The target is an acyl carrier protein from Symmachiella, or possibly one domain of it: MTREEIYVEMQQALMDVLGLDADEVEPSSRFFHDLQGESIDLLDLSFQCQKKFGIDLKFQNLTTTGFLDTDDAGNLTAASAQRFQTAYPFLDIDQLRSDPSAEGIKNMLTVDALVSMVEHALTAVSAK

The starting antibody Fv, with its heavy and light chains each numbered sequentially: VH: EVQLLESGGGLVQPGGSLRLSCAVSGISVSEININWVRQAPGKGLEWIGIIYGGGNTYYATWAKGRFTISRDNSKNTVYLQMNSLRAEDTAVYYCARLLSGKLKYKPIALWGQGTLVTVSS VL: DIQMTQSPSSVSASVGDRVTITCQSSPSVVKLVASWYQQKPGKAPKLLIYETSTLQSGVPSRFSGSGSGTDFTLTISSLQPEDFATYYCGGTSSYGRFITFGGGTKVEIK

Structure prediction before any mutation:
């Protein structure tokens, strides 16, 4: 699938999960802040995308996995940064470093990020 | 500018079937979320179900099995298929769009004019 | 199934009166939030209020909504001649996946 095809399917899933119109979904839209999604809705989106793409992808892992360990100065630890980069090599680690908090991670979860997660997972399946 | 127009109502015998149409103008039917609601003469409103822009459907419990919502994007039209019709299905049938916006508890906002279905011998 | 119980079924009131209509959702694990509709004879319903208390654009400020949990209220602060109609509460679940309506309240002027 092309990235554009993945986006169209993601848009449709977001419409059905959140009751949105098509024009209310943009690549820069943040799932929690701009689309008004909640944690339960992210689980539903994961289920819808598993059905659409035939992959086992848990979007909620971005927000529930421990990427937020900080040192005494409040900087992201090297161990957390490495875990994040290994799981999400397509996301901007510097964005996380600038705000290593639960709200900072939620701000990274845009529609574009969701599409990248699907694209990455599909590429990994194809390589097998 | 968005408009909804129901059609296909009429007289049908008990046990019969009827398909209603909701023609959508001003927007693609796949970009919005459309409900069916009915109202028996002199009675209240009764929600039948919804089809979302991505194609998923949900129904009132009483409607499952007899009523089916479908869509044809090339005709920009939503359908309500009604089977095994009974006298109590006599009503004005409305198609209606959910309110746009990023809100959790979305109400029905834009209604069509309705089409009358009469189930009678 | 979840029901919205609306009361009263009718009210007779004078111009200038305060009218209050109530709606209660049955207990359920599925949360419903109220919307309110006005319907005049021969017309489709018109949305007045959604998400309990948010006034729809173009609706006069004499209409207001309140409530929490399972109990919801529509208030018309000063009834006008054009407000005679039937009013329905609508209960809406998350993103409109399930919708149900109260039985209606007929408001008669005078």
């Amino acid at each position: 699938m092309t990235r554009e095809e993945i986006y169209v399917e993601m848009q449709q899933a977001l419409m059905d999960v959140l009751g949105l119109d098509a024009d209310e979904v943009e690549p820069s839209s943040r799932f929690f802040h701009d689309l008004q999604g909640e944690s339960i809705d992210l689980l539903d989106l994961s289920f819808q995308c598993q059905k659409k793409f035939g992959i086992d992808l848990k979007f909620q892992n971005l927000t529930t996995t421990g990427f937020l360990d900080t040192d005494d100065a409040g900087n992201l630890t090297a161990a957390s940064a490495q875990r994040f980069q290994t799981a999400y090599p397509f996301l901007d680690i510097d964005q996380l470093r600038s705000d290593p908090s639960a709200e900072g991670i939620k701000n990274m979860l845009t529609v574009d990020a969701l599409v990248s997660m699907v694209e990455h997972a599909l590429t990994a399946v194809s390589a097998k | 500018e968005v408009q909804l127009l129901e059609s296909g109502g009429g007289l049908v015998q008990p046990g019969g079937s009827l398909r209603l149409s909701c023609a959508v103008s001003g927007i693609s039917v796949s970009e919005i979320n459309i409900n069916w609601v009915r109202q028996a003469p002199g009675k209240g409103l009764e929600w039948i179900g919804i089809i979302y822009g991505g194609g998923n459907t949900y129904y009132a419990t009483w409607a499952k099995g007899r009523f089916t919502i479908s869509r044809d994007n090339s005709k920009n039209t939503v359908y309500l298929q009604m089977n095994s019709l009974r006298a109590e299905d006599t009503a004005v049938y409305y198609c209606a769009r959910l309110l746009s916006g990023k809100l959790k508890y979305k109400p029905i906002a834009l209604w069509g004019q309705g089409t009358l279905v009469t189930v009678s011998s | 199934d979840i029901q919205m119980t609306q009361s009263p079924s009718s009210v007779s009131a004078s111009v200038g009166d305060r009218v209050t209509i109530t709606c209660q959702s049955s207990p359920s694990v599925v949360k419903l939030v109220a919307s309110w509709y006005q319907q005049k004879p021969g017309k489709a319903p018109k949305l007045l209020i959604y998400e309990t208390s948010t006034l729809q654009s173009g609706v006069p400020s004499r209409f207001s909504g309140s409530g929490s949990g399972t109990d919801f209220t529509l208030t018309i602060s000063s009834l006008q001649p054009e407000d005679f109609a039937t009013y329905y509460c609508g209960g809406t679940s998350s993103y409109g996946r399930f919708i149900t309506f109260g039985g209606g309240t007929k408001v008669e002027i005078k």

No experiment stands behind these structures or binding outcomes; all are predictions.

What would you expect heavy G54E and K106T together to do to binding? Probably weaken it greatly. In the starting design, the backbone of heavy Gly54, in CDR-H2, hydrogen-bonds to the target's Asp16, while heavy Lys106, in CDR-H3, lies against target Gly19 and bonds to its backbone. The variant has no reliable placement on the target. Glutamate may be repelled by Asp16, and threonine may fall short of Gly19, but we cannot separate the effects.

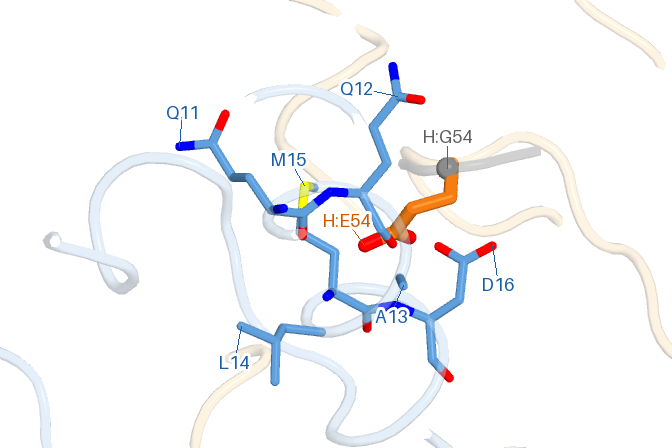
Heavy G54E, laid onto the parent's pose near target Gln12, Met15 and Asp16, with the old side chain gray, the new one orange and the target's residues blue. Throughout, dashed lines are the polar contacts of just the one model drawn; the description keeps to bonds found in a majority of the models.

Might a variant with heavy N33R and G54L bind more poorly? Yes, far poorer binding is expected. Heavy Asn33, in CDR-H1, hydrogen-bonds to the backbone of the target's Gly19 and Leu20. With both residues enlarged, no convincing complex emerges. Either substitution could crowd a close approach to the target.

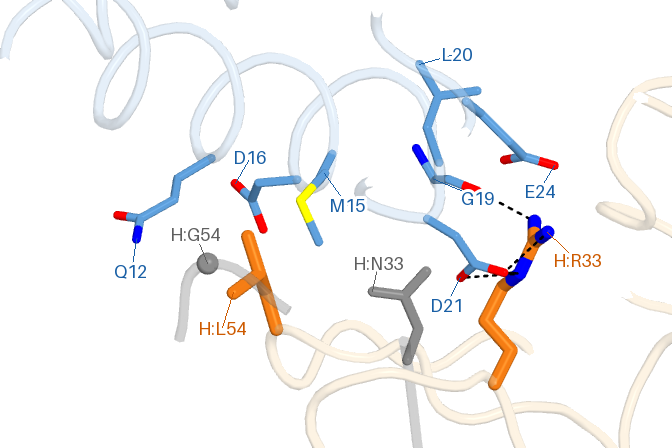
Heavy N33R and G54L, with target Asp16, Gly19, Leu20 and their neighbors.

Are heavy T57I and S100A bad news for binding? No, the prediction is good news, and this variant becomes the parent. Heavy position 57, in CDR-H2, has no lasting contact with either side chain, and heavy position 100, in CDR-H3, only grazes the target's Asp21 and Glu24 before and after. Heavy Asn56 even loses its side-chain hydrogen bond to target Asp16. The contacts do not explain this gain.

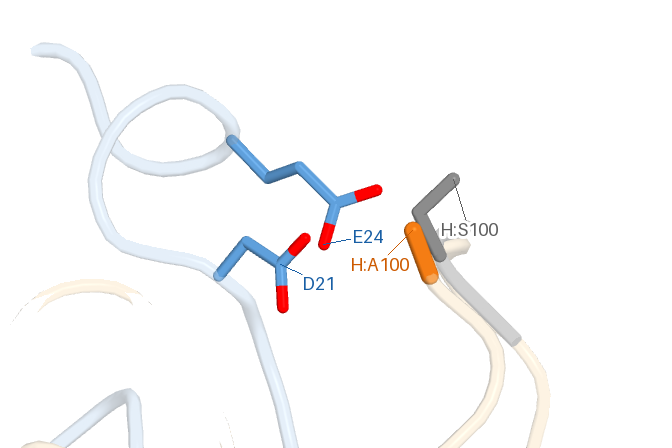
Heavy S100A beside target Asp21 and Glu24.

Is heavy N56Y an upgrade? No, a predicted downgrade. Tyrosine still rests against the target's Asp16 and keeps the backbone hydrogen bond to it, but loses asparagine's bond to target Gln48. Heavy Gly55 also gives up its bond to Asp16, and heavy Asn33 its bond to target Leu20. The large ring seems to unsettle the neighboring polar contacts.

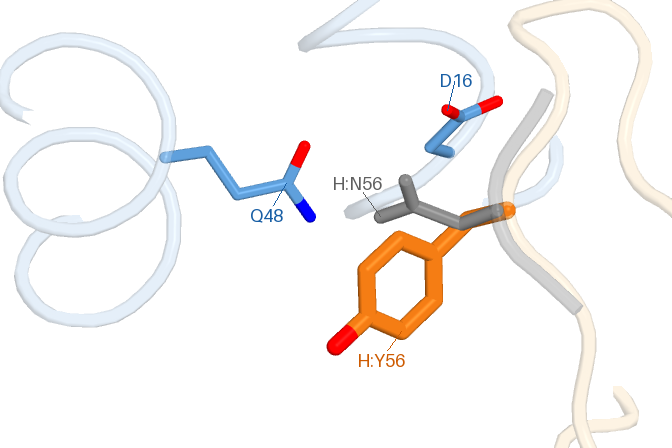
Heavy N56Y with target Asp16 and Gln48.

What, if anything, should heavy G101R do to binding strength? Probably very little, and the parent stays. The backbone of heavy Gly101, in CDR-H3, hydrogen-bonds to the target's Glu24, whereas arginine merely brushes it. Heavy Asn33 loses its bonds to target Gly19 and Leu20, and heavy Lys102 comes away from Leu20. Extra positive charge near an acidic surface might compensate, though no new salt bridge appears.

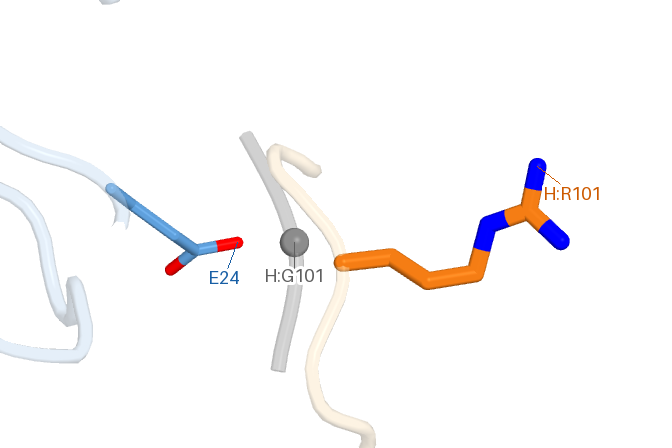
Heavy G101R next to target Glu24.

Would you expect poorer binding from heavy G54E combined with light Y95F? Yes, much poorer, with no dependable pose predicted. Light Tyr95, in CDR-L3, sits against the target's Leu18 and Asp41 and hydrogen-bonds to Asp41. Phenylalanine keeps the ring but lacks the hydroxyl. Since heavy Gly54 is replaced too, we cannot tell how much that hydroxyl is worth.

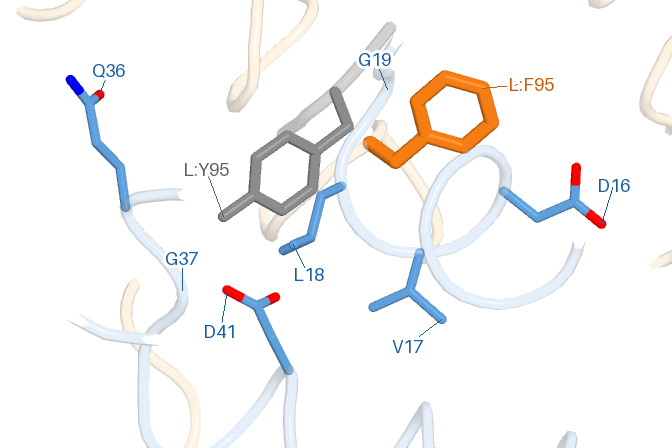
Light Y95F among target residues including Val17, Leu18 and Asp41.

Do heavy I32P and G53E spell trouble for binding? Yes, serious trouble is predicted, and the antibody finds no clear docking position. Heavy Ile32, in CDR-H1, only skims the target's Met15 and Asp21, and heavy Gly53, in CDR-H2, skims Met15 and Asp16. Residues with so little contact can still shape a loop. Proline may distort CDR-H1, or glutamate may bring unwelcome bulk and charge toward Asp16.

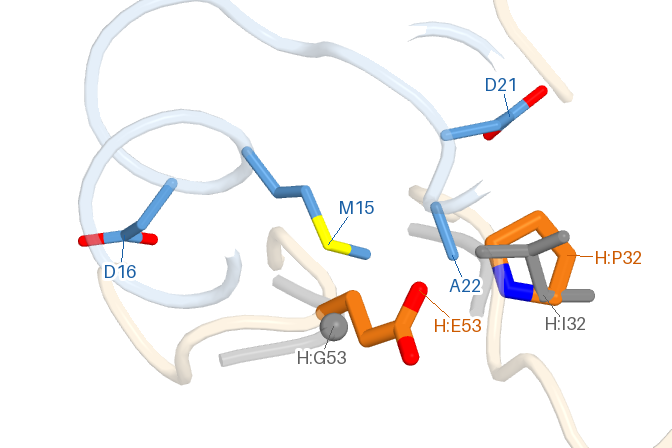
Heavy I32P and G53E with target Met15, Asp16, Asp21 and Ala22.

Is heavy Y52N with G54R an upgrade? No, a steep predicted downgrade, leaving the binding mode unresolved. Heavy Tyr52, in CDR-H2, lays its ring against the target's Asp16 and Gly19, a surface that asparagine is probably too small to cover. Arginine's charge ought to suit Asp16, but it may not fit where glycine sits. Either change could be responsible.

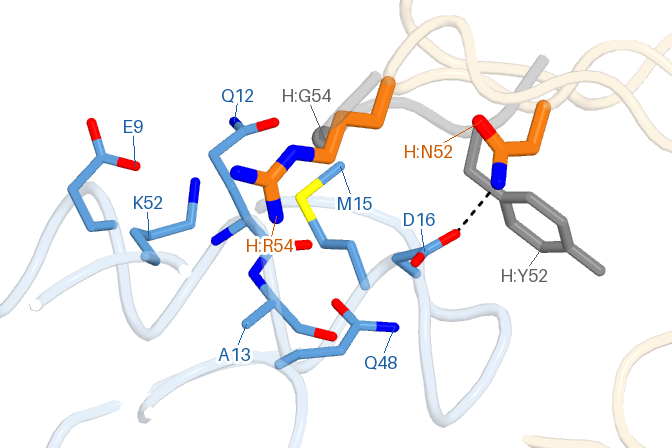
Heavy Y52N and G54R near target Gln12, Met15, Asp16 and Gln48.

What would you expect of heavy N33H? Probably stronger binding, and it is carried forward. Histidine preserves asparagine's hydrogen bonds to the backbone of the target's Gly19 and Leu20, and adds close contact with both residues and with Met15. As a lone substitution it earns the credit, most likely because its flat, polar ring fills space while still satisfying the target's backbone.

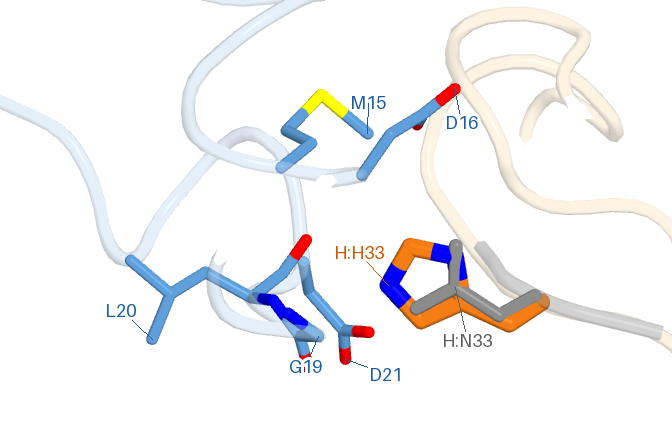
Heavy N33H with target Met15, Gly19 and Leu20.

Might heavy L103I bind more poorly? No; predicted binding is similar, and the substitution is not kept. Heavy Leu103, in CDR-H3, hardly reaches the target's Leu18, and isoleucine makes no persistent contact. Heavy Lys102 shifts from target Glu24 to Asp34, and heavy Asn56 regains its side-chain bond to target Asp16. A conservative swap at the margin apparently matters little.

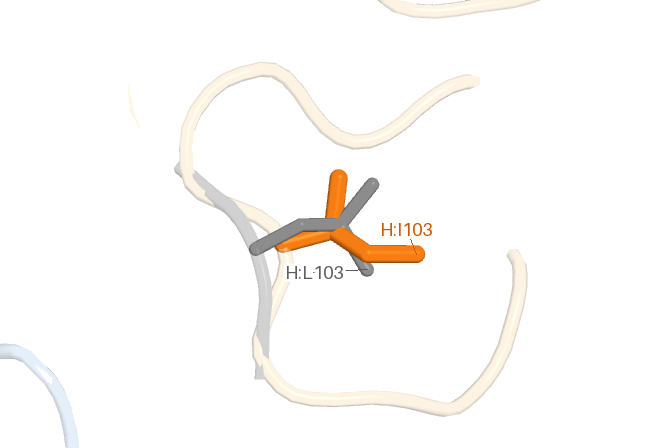
Heavy L103I, with no target residue close enough to be drawn.

Is it bad news to make heavy Y52P and R97L? Yes, very bad by prediction, and no trustworthy complex results. Proline removes the ring that leans on the target's Asp16 and may bend CDR-H2. Leucine cannot form the salt bridge that heavy Arg97, in CDR-H3, makes with target Asp21. Both losses are plausible causes.

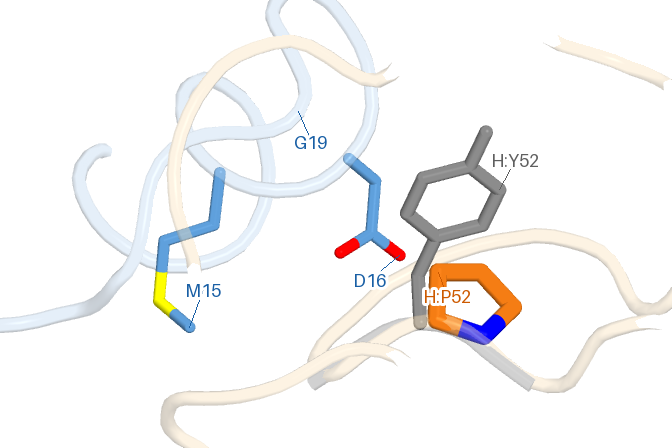
Heavy Y52P, laid onto the parent's pose by target Met15, Asp16 and Gly19.

Does heavy Y52G with A100S count as an upgrade? No, it is a large predicted downgrade. Where heavy Tyr52 presses on the target's Asp16, glycine scarcely meets it. Serine at heavy position 100 stays as marginal to target Asp21 and Glu24 as alanine is. The missing ring is the likelier cause, although this also reverses part of an earlier favorable pair.

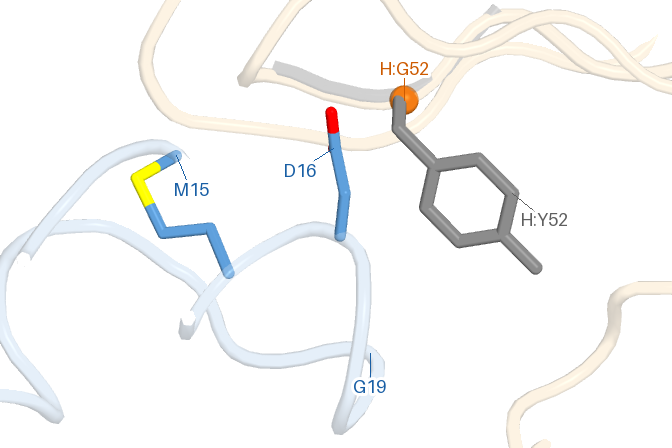
Heavy Y52G with target Met15, Asp16 and Gly19.

What should heavy N56S and A100K do to binding? Probably strengthen it, and together they give us a new parent. Serine keeps asparagine's backbone bond and close contact with the target's Asp16, and adds a side-chain hydrogen bond to it. Lysine extends where alanine cannot, lying along target Asp21 and Glu24 and forming a salt bridge with Asp23. Both look well matched to these acidic residues, but neither is tested alone.

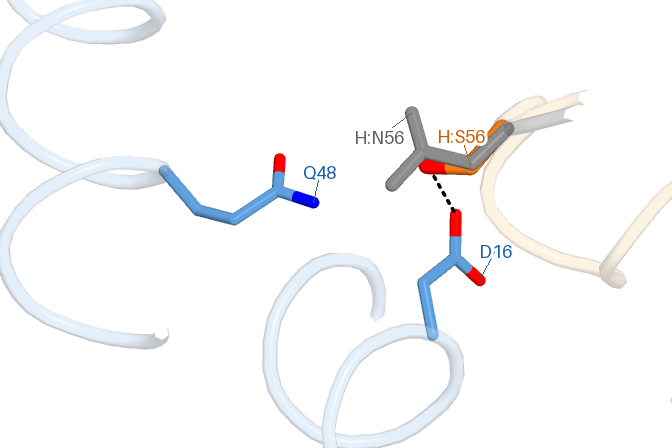
Heavy N56S with target Asp16 and Gln48.

Might light R97G be expected to bind more poorly? Yes, poorer binding is predicted. Light Arg97, in CDR-L3, hydrogen-bonds to the backbone of the target's Val17, and glycine has no side chain to do so. Light Tyr95 slips off Val17 while gaining a bond to the backbone of target Gln36, and heavy Lys100 loses contact with target Asp21. The arginine seems to help seat the light chain.

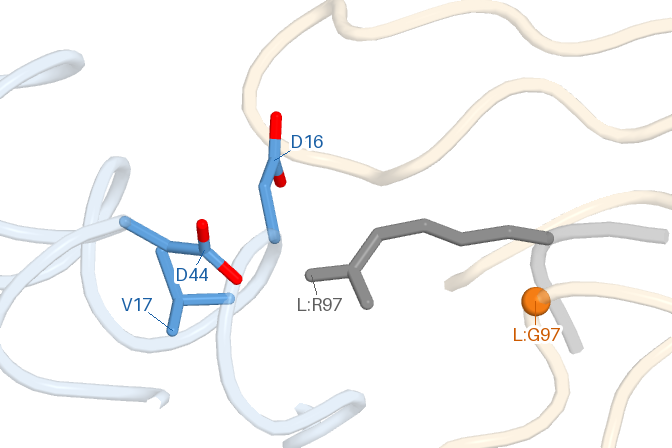
Light R97G with target Asp16, Val17 and Asp44.

Are heavy K100S and K104R bad news? No, the prediction is neither good nor bad, so both lysines stay. Serine gives up the salt bridge to the target's Asp23 and most of the contact with Asp21 and Glu24. Arginine at heavy position 104, in CDR-H3, retains lysine's contact and salt bridge with target Glu38 and also pairs with Asp41. The gain may offset the loss, or neither may matter much.

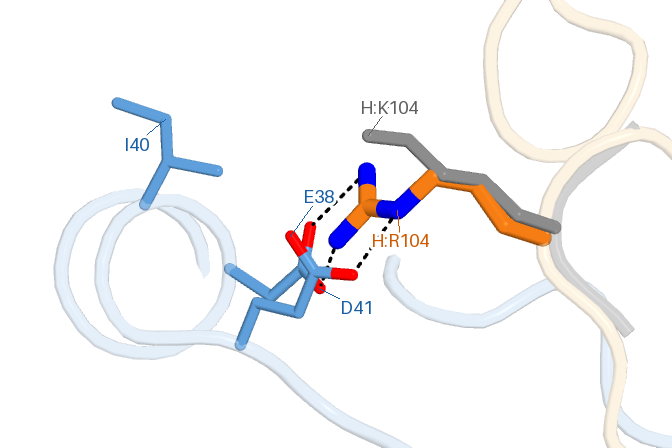
Heavy K104R with target Glu38, Ile40 and Asp41.

Is heavy G101L an upgrade? No, the prediction is a downgrade. Heavy Gly101's backbone bond to the target's Glu24 disappears, and leucine makes only glancing contact. Arginine loses that bond too, with little net effect in an earlier parent, so the bond alone is not the explanation. Perhaps leucine pays the same cost without any compensating charge.

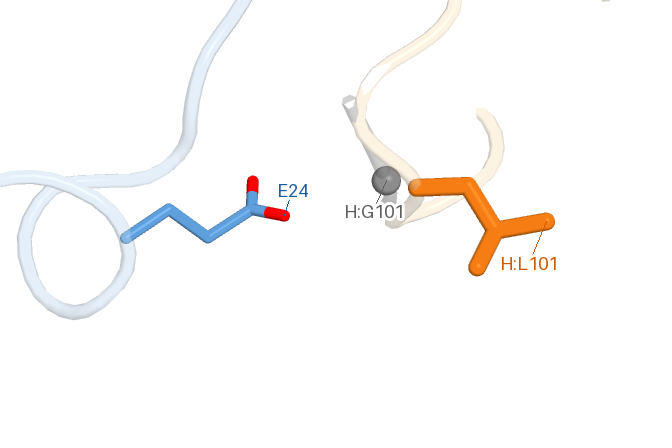
Heavy G101L next to target Glu24.

What would you expect from heavy G54R by itself? Probably much weaker binding. The parent's backbone bond from heavy Gly54 to the target's Asp16 gives way to a complex that cannot be placed with confidence. This time no second substitution shares the blame. Glutamate and leucine here also accompany large losses, which suggests that the loop needs glycine's size or backbone freedom, whatever the replacement's charge.

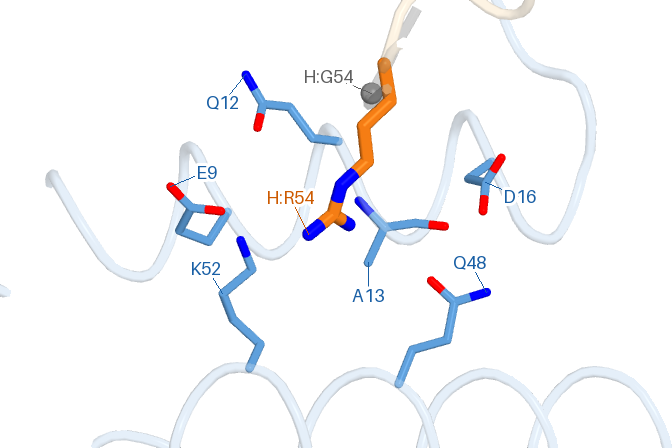
Heavy G54R near target Gln12, Asp16, Gln48 and Lys52.

The best design overall carries heavy N33H, N56S, T57I and S100K. It is predicted to bind far better than the starting antibody, with a confidently modelled interface.

Its sequence is: VH: EVQLLESGGGLVQPGGSLRLSCAVSGISVSEIHINWVRQAPGKGLEWIGIIYGGGSIYYATWAKGRFTISRDNSKNTVYLQMNSLRAEDTAVYYCARLLKGKLKYKPIALWGQGTLVTVSS VL: DIQMTQSPSSVSASVGDRVTITCQSSPSVVKLVASWYQQKPGKAPKLLIYETSTLQSGVPSRFSGSGSGTDFTLTISSLQPEDFATYYCGGTSSYGRFITFGGGTKVEIK

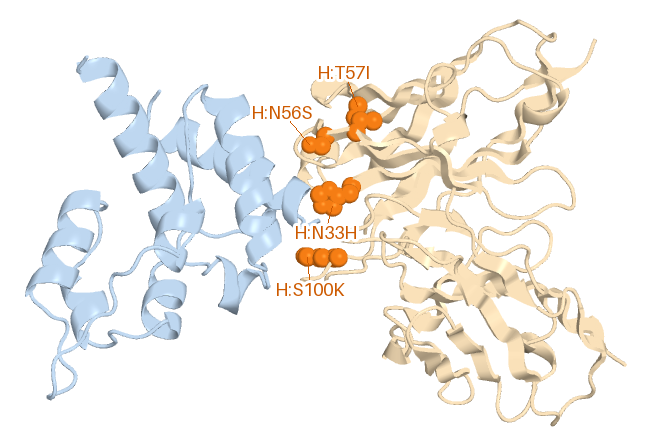
The whole final complex, with the target pale blue, the binder pale orange and the side chains that differ from the start as orange spheres.

So what does this target want? The predictions favor a close fit around its helical Asp16, provided by the backbones of heavy Gly54 and Gly55, a small polar side chain such as serine at heavy 56, and the ring of heavy Tyr52. Over the target's Met15, Gly19 and Leu20, they favor histidine at heavy 33, which both packs and hydrogen-bonds.

The surrounding acidic surface is met by positive side chains: heavy Arg97 at target Asp21, heavy Lys100 at Asp23, and heavy lysine or arginine 104 at Glu38, although their individual worth is not isolated. Heavy Lys106 and light Arg97 reach the target's backbone at Gly19 and Val17, and light Tyr95 bonds to its Asp41. The predictions argue against replacing heavy Gly54, putting a bulky ring at heavy 56 or leucine at heavy 101, and stripping the side chain from light Arg97 or, on the evidence of paired substitutions, heavy Tyr52.